The binder, an antibody Fv, covers a patch of helix, strand and loop on a DUF7768 domain-containing protein from Eubacteriales. This surface mixes hydrophobic, polar and charged side chains.

Target sequence: MEKAFAYICTAADTAPRLLKRYCRKVYELGYVPICPKLNDGQYLALDNADEKRDFHNIARQKLGRCRMLVVCGKEISNSMSAEIGLAEKRNIICTTLDGLARIKEAGEDNAI

Starting binder: VH: QITLKESGPTLVKPTQTLTLTCTFSGFSFDENILGLSWIRQPPGKALEWLASINLLDQQKYNPSLKSRLTVTKDTSKNQVVLTMTNMDPVDTATYYCARLGAGDFTYWGQGTLVTVSS VL: DIQMTQSPSSLSTSVGDRVTITCRASQDISSKLAWYQQKPGKAPKLLIYDATSLASGVASRFSGSGSGTDFTFTISSLQPEDVATYFCQQTDSQSWTFGQGTKLEIK

The two are predicted to dock like this:
């Protein structure tokens, strides 16, 4: 059974350790975590203007293939707001980590 | 149907505090992570963004007006409340509540005209 | 603050004509621009977001183009119901700011 892709929406300066924790939580909830900062951020030079632009375009591409976007962290930055707004216009489910856990629990309760 | 409706006084005297309430239906606060905003339009003039509040309780304010503005939410009543202190006749405008998208505003209330005069 | 300057301030043209309205941002905002229609006594209606994307339910005669600092809004064939004021808005950064508007009338 294929698991849904869940896009990890975080502030640009989120530390890799915290990104891995978010991905782990999303994985434990039964989703495939999509986190461009931990993937494409490893091979793209984000201090290069062209590659930074490519990184954001790739991230938007990957978001478009996700079933849901998961907001992670204590604040919503301008870049996160742009991603959330785009996802909402494309009818991608937008939620938080706590919201994702509630969706999982609701599915398990309905399995009867 | 998503709806937004502004309510509050239509006439305010100079120096008084304006309090406006936006009541929404057709979605919950949990379904609107980016939250709601207040935007005003003086008669015949451009729109001016005032304040926003999101699901995480982050408040954001227009810097030119920040000292006069407070935005709060009451999730149990599906309401967002704007308070603007020290009203002046130049603050006469139609005040809108709007749902924030990707920096744009996808759903708007009908607006309420607030006149500030003696 | 990013200042948005619209041109022209008013426009009078005929049904069926092509209408073009421009908007300039005081700094590069990439594609982060929205266009609104506002009829008298009504709230604004979002027409175009992200410079070129048509909002849901908006007629295909409306379009947007541009990036960086110079943006164009076009009505390919003006209809009577398009009489309104049109605004641009930058969606790049807070404080979100709007153009002064272009009042569109029919001759």
């Amino acid at each position: 059974m294929e698991k849904a892709f869940a896009y990890i929406c975080t502030a640009a300066d989120t530390a890799p350790r915290l990104l891995k924790r978010y991905c782990r939580k999303v994985y434990e909830l039964g989703y495939v975590p999509i986190c461009p900062k931990l993937n494409d951020g490893q091979y793209l030079a984000l201090d290069n203007a062209d590659e930074k632009r490519d990184f954001h375009n790739i991230a938007r591409q990957k978001l478009g293939r996700c079933r849901m976007l998961v907001v992670c962290g204590k604040e919503i930055s301008n870049s996160m707001s742009a991603e959330i707004g785009l996802a909402e216009k494309r009818n991608i489910i937008c939620t938080t980590l706590d919201g994702l856990a509630r969706i999982k629990e609701a599915g398990e309760d309905n399995a009867i | 149907q998503i709806t937004l409706k502004e309510s509050g006084p239509t006439l305010v005297k100079p120096t008084q505090t304006l309090t406006l309430t936006c009541t929404f239906s057709g979605f919950s606060f949990d379904e609107n992570i980016l939250g709601l905003s207040w935007i005003r339009q003086p008669p015949g003039k451009a729109l001016e963004w005032l304040a926003s509040i999101n699901l995480l309780d982050q408040q954001k304010y227009n810097p030119s007006l920040k000292s006069r503005l407070t935005v709060t939410k009451d999730t149990s009543k599906n309401q967002v409340v704007l308070t603007m202190t020290n009203m002046d006749p130049v603050d006469t405008a139609t005040y809108y509540c709007a749902r924030l998208g990707a920096g744009d505003f996808t759903y708007w209330g009908q607006g309420t005209l607030v006149t500030v005069s003696s | 603050d990013i200042q948005m300057t619209q041109s022209p301030s008013s426009l009078s043209t005929s049904v069926g004509d092509r209408v073009t309205i421009t908007c300039r941002a005081s700094q590069d905002i990439s594609s982060k621009l929205a266009w609104y229609q506002q009829k008298p006594g009504k709230a604004p209606k979002l027409l175009i977001y992200d410079a070129t994307s048509l909002a849901s339910g908006v007629a295909s005669r409306f379009s947007g183009s541009g990036s960086g600092t110079d943006f164009t809004f076009t009505i390919s064939s003006l209809q009577p119901e398009d009489v309104a004021t049109y605004f641009c808005q930058q969606t790049d950064s807070q404080s979100w700011t709007f153009g002064q508007g272009t009042k569109l009338e029919i001759k």

Binder residues are marked heavy or light and numbered sequentially along each chain, not by an antibody scheme. All structures and binding changes described here are computed predictions, not observations. Each variant is built on the parent sequence, the best design so far, and compared with it.

## Variant 1

Problem: What does mutating heavy glutamine 59 to lysine in CDR-H2 do?

Solution: It is predicted to be neutral, so the parent sequence stays. Neither side chain makes steady contact with the target.

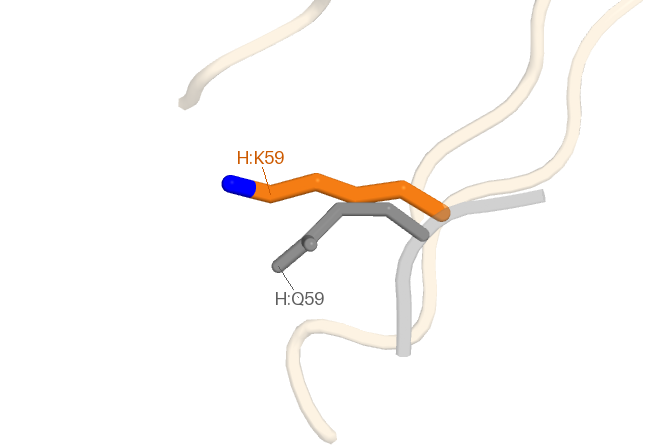
Heavy glutamine 59 to lysine, old side chain gray and new orange, with no target residue (blue in other close-ups) near enough to draw. Here and below, any dashes link polar atoms that lie close in one sampled model; the text goes by what most predictions agree on, which may be fewer bonds.

## Variant 2

Problem: How does heavy alanine 102 to glycine in CDR-H3 fare?

Solution: It is expected to enhance affinity and is carried forward. Alanine rests against target Ala82 and Gly85, which glycine only grazes, but the backbone of heavy Gly101 gains a hydrogen bond to target Lys89. Removing the methyl group may let the loop settle more favorably.

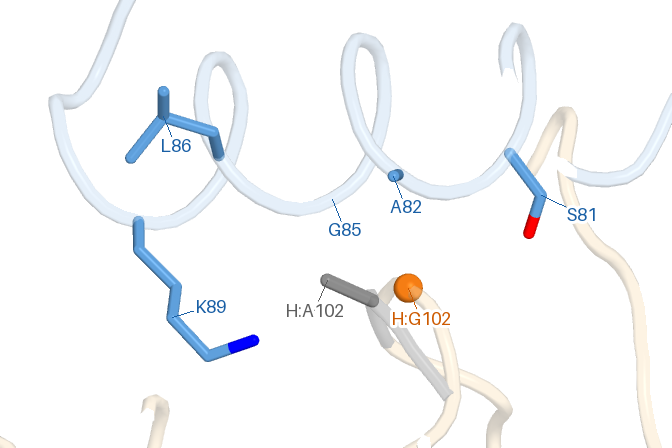
Heavy alanine 102 to glycine, near target Ala82, Gly85 and Lys89.

## Variant 3

Problem: What follows from heavy glutamine 58 to glutamate in CDR-H2?

Solution: The modelled interaction gets weaker, and glutamine stays. Glutamate keeps the hydrogen bond to the backbone of target Ile76 but brings a negative charge beside target Glu75, which probably repels it. Heavy Ile33 also loses contact with target Ile84.

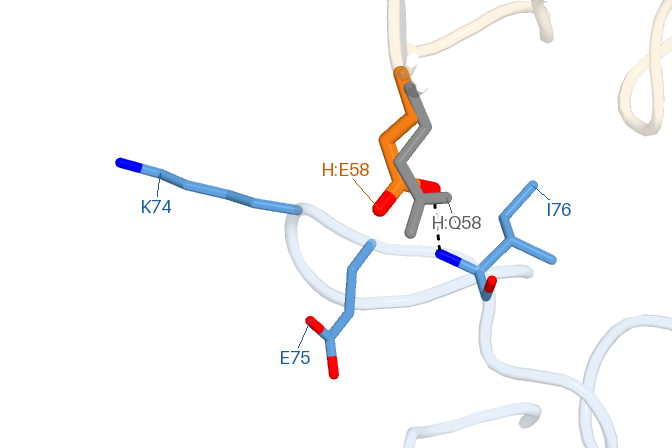
Heavy glutamine 58 to glutamate, beside target Lys74, Glu75 and Ile76.

## Variant 4

Problem: What if heavy glutamine 58 to isoleucine accompanies heavy glycine 103 to leucine in CDR-H3?

Solution: The pair ranks about the same and is not kept. Leucine adds packing against target Asn78, Ser81 and Ala82, but isoleucine cannot hydrogen-bond to target Ile76, and heavy Asp104 loses its salt bridge to target Lys89. Gains and losses may cancel.

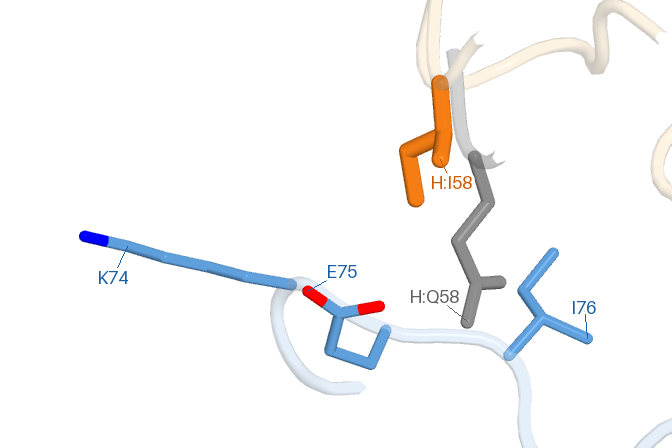
Heavy glutamine 58 to isoleucine, beside target Lys74, Glu75 and Ile76.

## Variant 5

Problem: Does heavy leucine 55 to valine in CDR-H2 matter?

Solution: By the model, the variant is about as likely to bind, and the parent sequence stands. Valine sits against target Thr96, which leucine only brushes, and heavy Asp30 gains a salt bridge to target Arg102. These added contacts leave the tie unexplained.

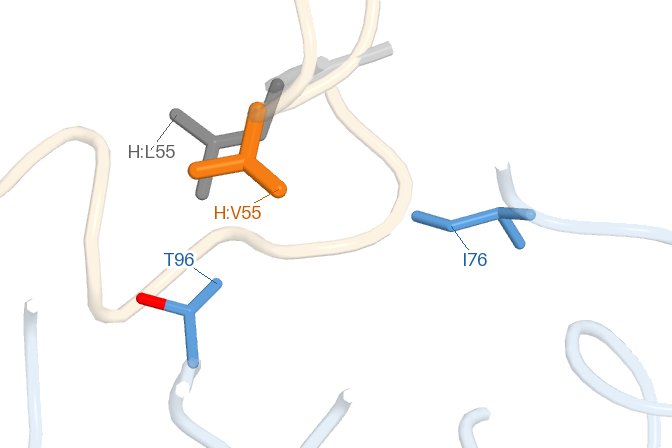
Heavy leucine 55 to valine, with target Ile76 and Thr96.

## Variant 6

Problem: How do heavy leucine 34 to methionine in CDR-H1 and light glutamine 94 to serine in CDR-L3 fare together?

Solution: They are expected to reduce affinity and are dropped. Methionine meets target Ser81 and Ile84 as leucine does, while serine gives up a faint contact with target Asn78. Heavy Ile33 loses its packing against target Ile84, and heavy Gly101 its bond to target Lys89. Neither mutation can be blamed alone.

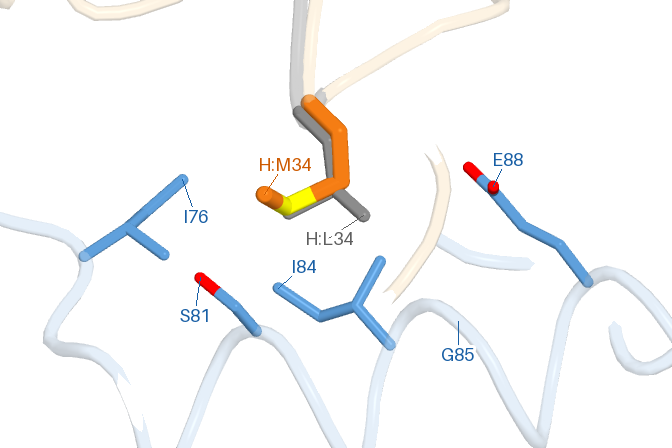
Heavy leucine 34 to methionine, near target Ser81 and Ile84.

## Variant 7

Problem: What comes of heavy aspartate 30 to glutamate in CDR-H1 with heavy glycine 101 to tyrosine in CDR-H3?

Solution: The modelled interaction gets stronger, and both enter the parent sequence. The longer glutamate forms a salt bridge with target Arg102, which aspartate scarcely reaches. Tyrosine lies against target Glu88 and hydrogen-bonds to its backbone. Heavy Gly102 takes over the backbone bond to target Lys89 and also bonds to target Glu88. Either mutation, or both, could be responsible.

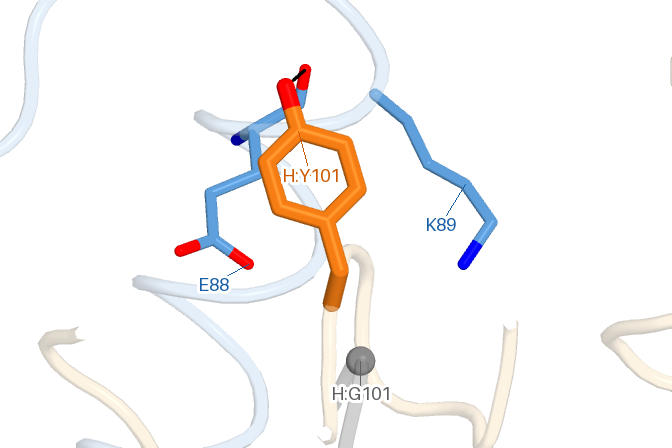
Heavy glycine 101 to tyrosine, with target Glu88 and Lys89.

## Variant 8

Problem: What happens when heavy leucine 55 to valine, heavy glutamine 59 to lysine and light glutamine 94 to serine are combined?

Solution: The variant ranks better and becomes the parent sequence. Valine again fits against target Thr96, lysine makes no steady contact, and serine forfeits glutamine's hydrogen bonds to target Ile76 and Asn78. The contacts do not readily explain the gain.

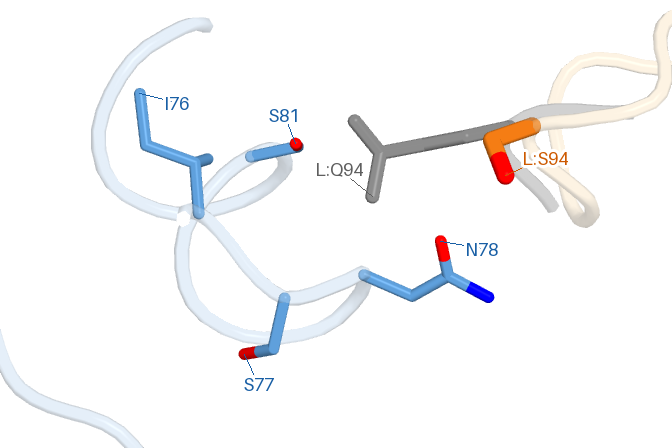
Light glutamine 94 to serine, near target Ile76, Asn78 and Ser81.

## Variant 9

Problem: Within CDR-H1, what do heavy isoleucine 33 to leucine and heavy leucine 34 to methionine do?

Solution: They are predicted to be deleterious and are set aside. Both positions keep their partners, and heavy Leu33 adds target Val71, but heavy Val55 loses target Thr96. Side-chain shape may matter here as well as hydrophobicity.

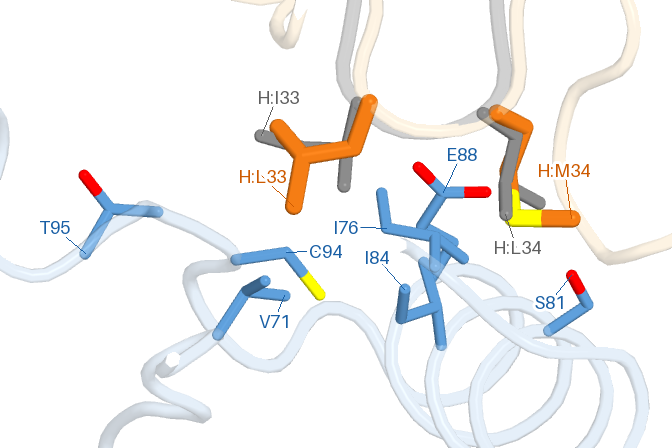
Heavy isoleucine 33 to leucine and leucine 34 to methionine, among target Val71, Ser81, Ile84, Cys94 and Thr95.

## Variant 10

Problem: What is the effect of light aspartate 92 to serine in CDR-L3?

Solution: Expected affinity is about unchanged, so aspartate remains. Either residue only skims target Asn78, suggesting a peripheral role.

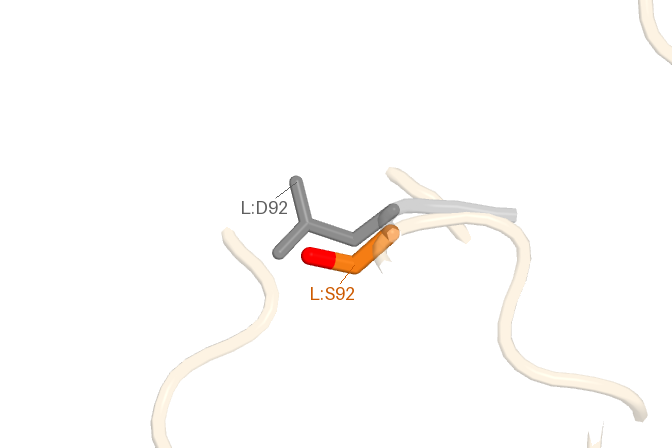
Light aspartate 92 to serine, with no target residue close enough to draw.

## Variant 11

Problem: How does the interface respond to heavy leucine 34 to aspartate?

Solution: The variant is far less likely to bind, by the model, and is discarded. Leucine nestles against target Ser81 and Ile84, whereas with aspartate the binder cannot be placed reliably. Burying a charge against a hydrophobic side chain is a plausible cause.

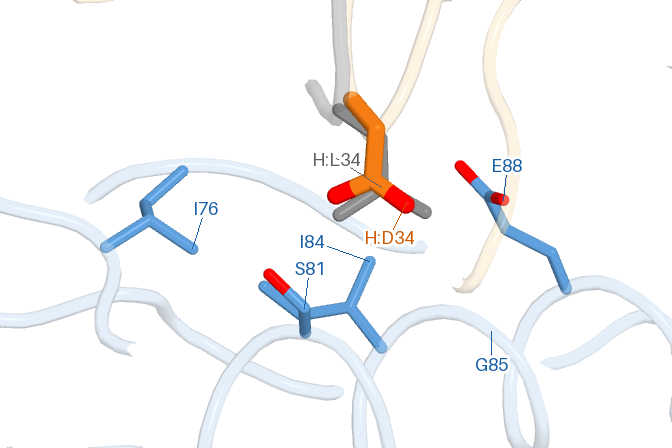
Heavy leucine 34 to aspartate, overlaid on the parent sequence's pose near target Ser81 and Ile84.

## Variant 12

Problem: What about heavy glycine 103 to arginine in CDR-H3?

Solution: It ranks far worse, so glycine stays. Where glycine hardly meets the target, arginine hydrogen-bonds to target Asn78 and contacts target Ser81 and Ala82, but heavy Gly102 loses its bond to target Lys89. Since leucine is tolerated in variant 4, charge or length may matter more than bulk alone.

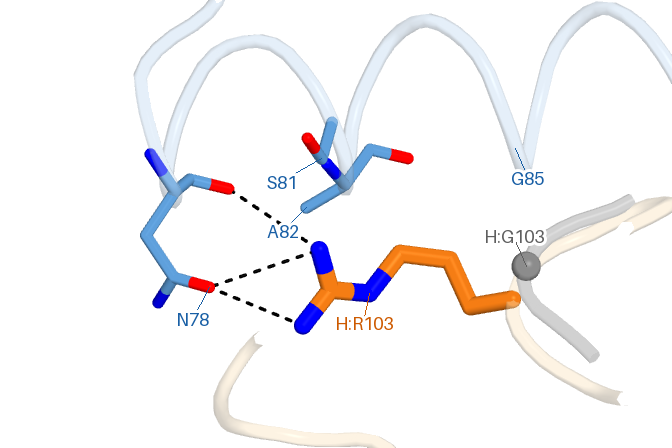
Heavy glycine 103 to arginine, with target Asn78, Ser81, Ala82 and Gly85.

## Variant 13

Problem: What results from heavy valine 55 to leucine, heavy aspartate 104 to tyrosine in CDR-H3 and light serine 94 to threonine?

Solution: The modelled interaction gets much weaker, and none is kept. Leucine loosens contact with target Thr96, threonine finds no steady partner, and tyrosine replaces the salt bridge to target Lys89 with packing. That lysine gains a bridge to light Asp50 but loses its bond to heavy Gly102. This rearrangement may contribute, though no mutation is isolated.

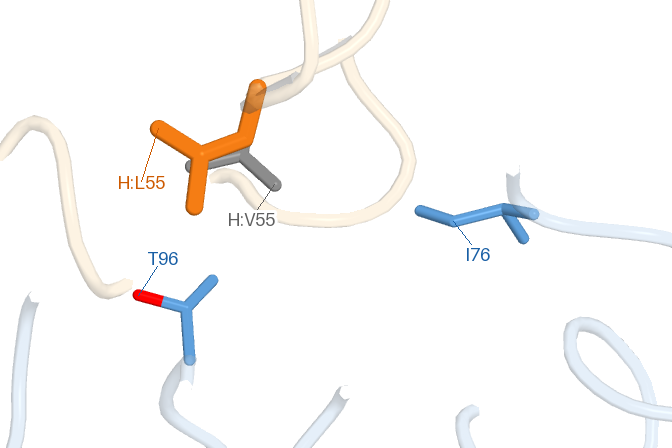
Heavy valine 55 to leucine, with target Ile76 and Thr96.

## Variant 14

Problem: How does heavy isoleucine 33 to lysine in CDR-H1 compare?

Solution: It is expected to reduce affinity sharply and is not adopted. Lysine hydrogen-bonds to the backbone of target Cys94 but lacks isoleucine's contact with target Ile84. The binder shifts, and heavy Gly102 loses its bonds to target Glu88 and Lys89. This hydrophobic patch probably accommodates charge poorly.

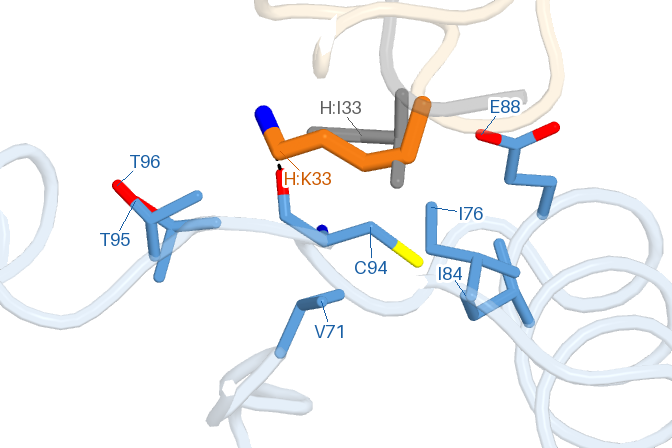
Heavy isoleucine 33 to lysine, among target Val71, Ile84, Cys94 and Thr95.

## Variant 15

Problem: In CDR-H3, what do heavy leucine 100 to isoleucine and heavy glycine 102 to asparagine do?

Solution: They are predicted to be strongly deleterious, so the parent sequence holds. Isoleucine loses a glancing contact with target Glu88. Asparagine presses against target Glu88 and Lys89, and the latter's salt bridge switches from heavy Asp104 to light Asp50. Crowding at heavy position 102 would fit variant 2, but either mutation may contribute.

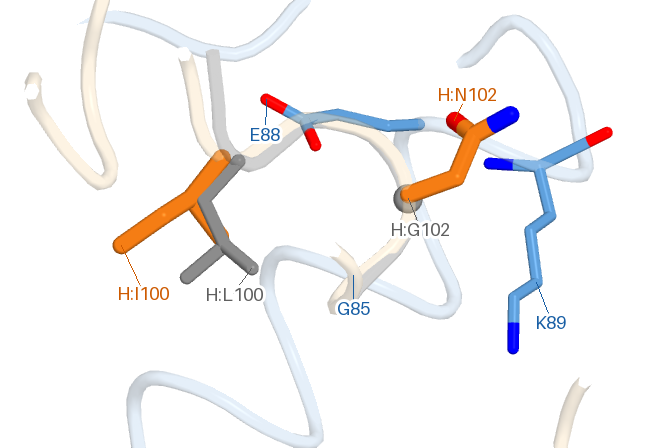
Heavy glycine 102 to asparagine and leucine 100 to isoleucine, near target Gly85, Glu88 and Lys89.

## What this target wants

The best design is variant 8, which ranks far better than the start and has a confidently predicted interface. It carries heavy Glu30, Val55, Lys59, Tyr101 and Gly102, plus light Ser94.

Final binder: VH: QITLKESGPTLVKPTQTLTLTCTFSGFSFEENILGLSWIRQPPGKALEWLASINVLDQKKYNPSLKSRLTVTKDTSKNQVVLTMTNMDPVDTATYYCARLYGGDFTYWGQGTLVTVSS VL: DIQMTQSPSSLSTSVGDRVTITCRASQDISSKLAWYQQKPGKAPKLLIYDATSLASGVASRFSGSGSGTDFTFTISSLQPEDVATYFCQQTDSSSWTFGQGTKLEIK

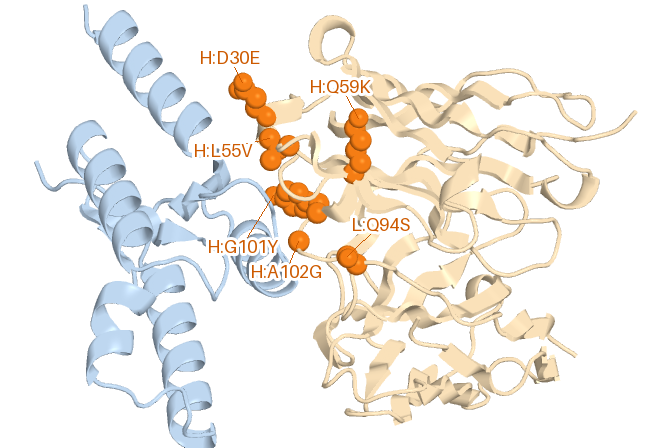
The final complex, target pale blue and binder pale orange, with side chains that differ from the start as orange spheres.

The predictions favor a hydrophobic center, with heavy Ile33 and Leu34 against target Ile84 and its neighbors. Alongside, compact heavy Val55 meets target Thr96, heavy Leu56 covers the target loop from Lys74 to Ile76, and uncharged heavy Gln58 bonds to that loop's backbone.

At target Glu88 and Lys89, they favor glycine at heavy position 102, bonding through its backbone, with aromatic packing from heavy Tyr101 and light framework Tyr49. Acidic heavy Glu30 and Asp104 pair with target Arg102 and Lys89, respectively.

They disfavor charge at heavy positions 33 and 34, an acid at heavy 58 and arginine at heavy 103. Extra contacts alone are a poor guide, especially when they cost the CDR-H3 backbone its hydrogen bond to target Lys89.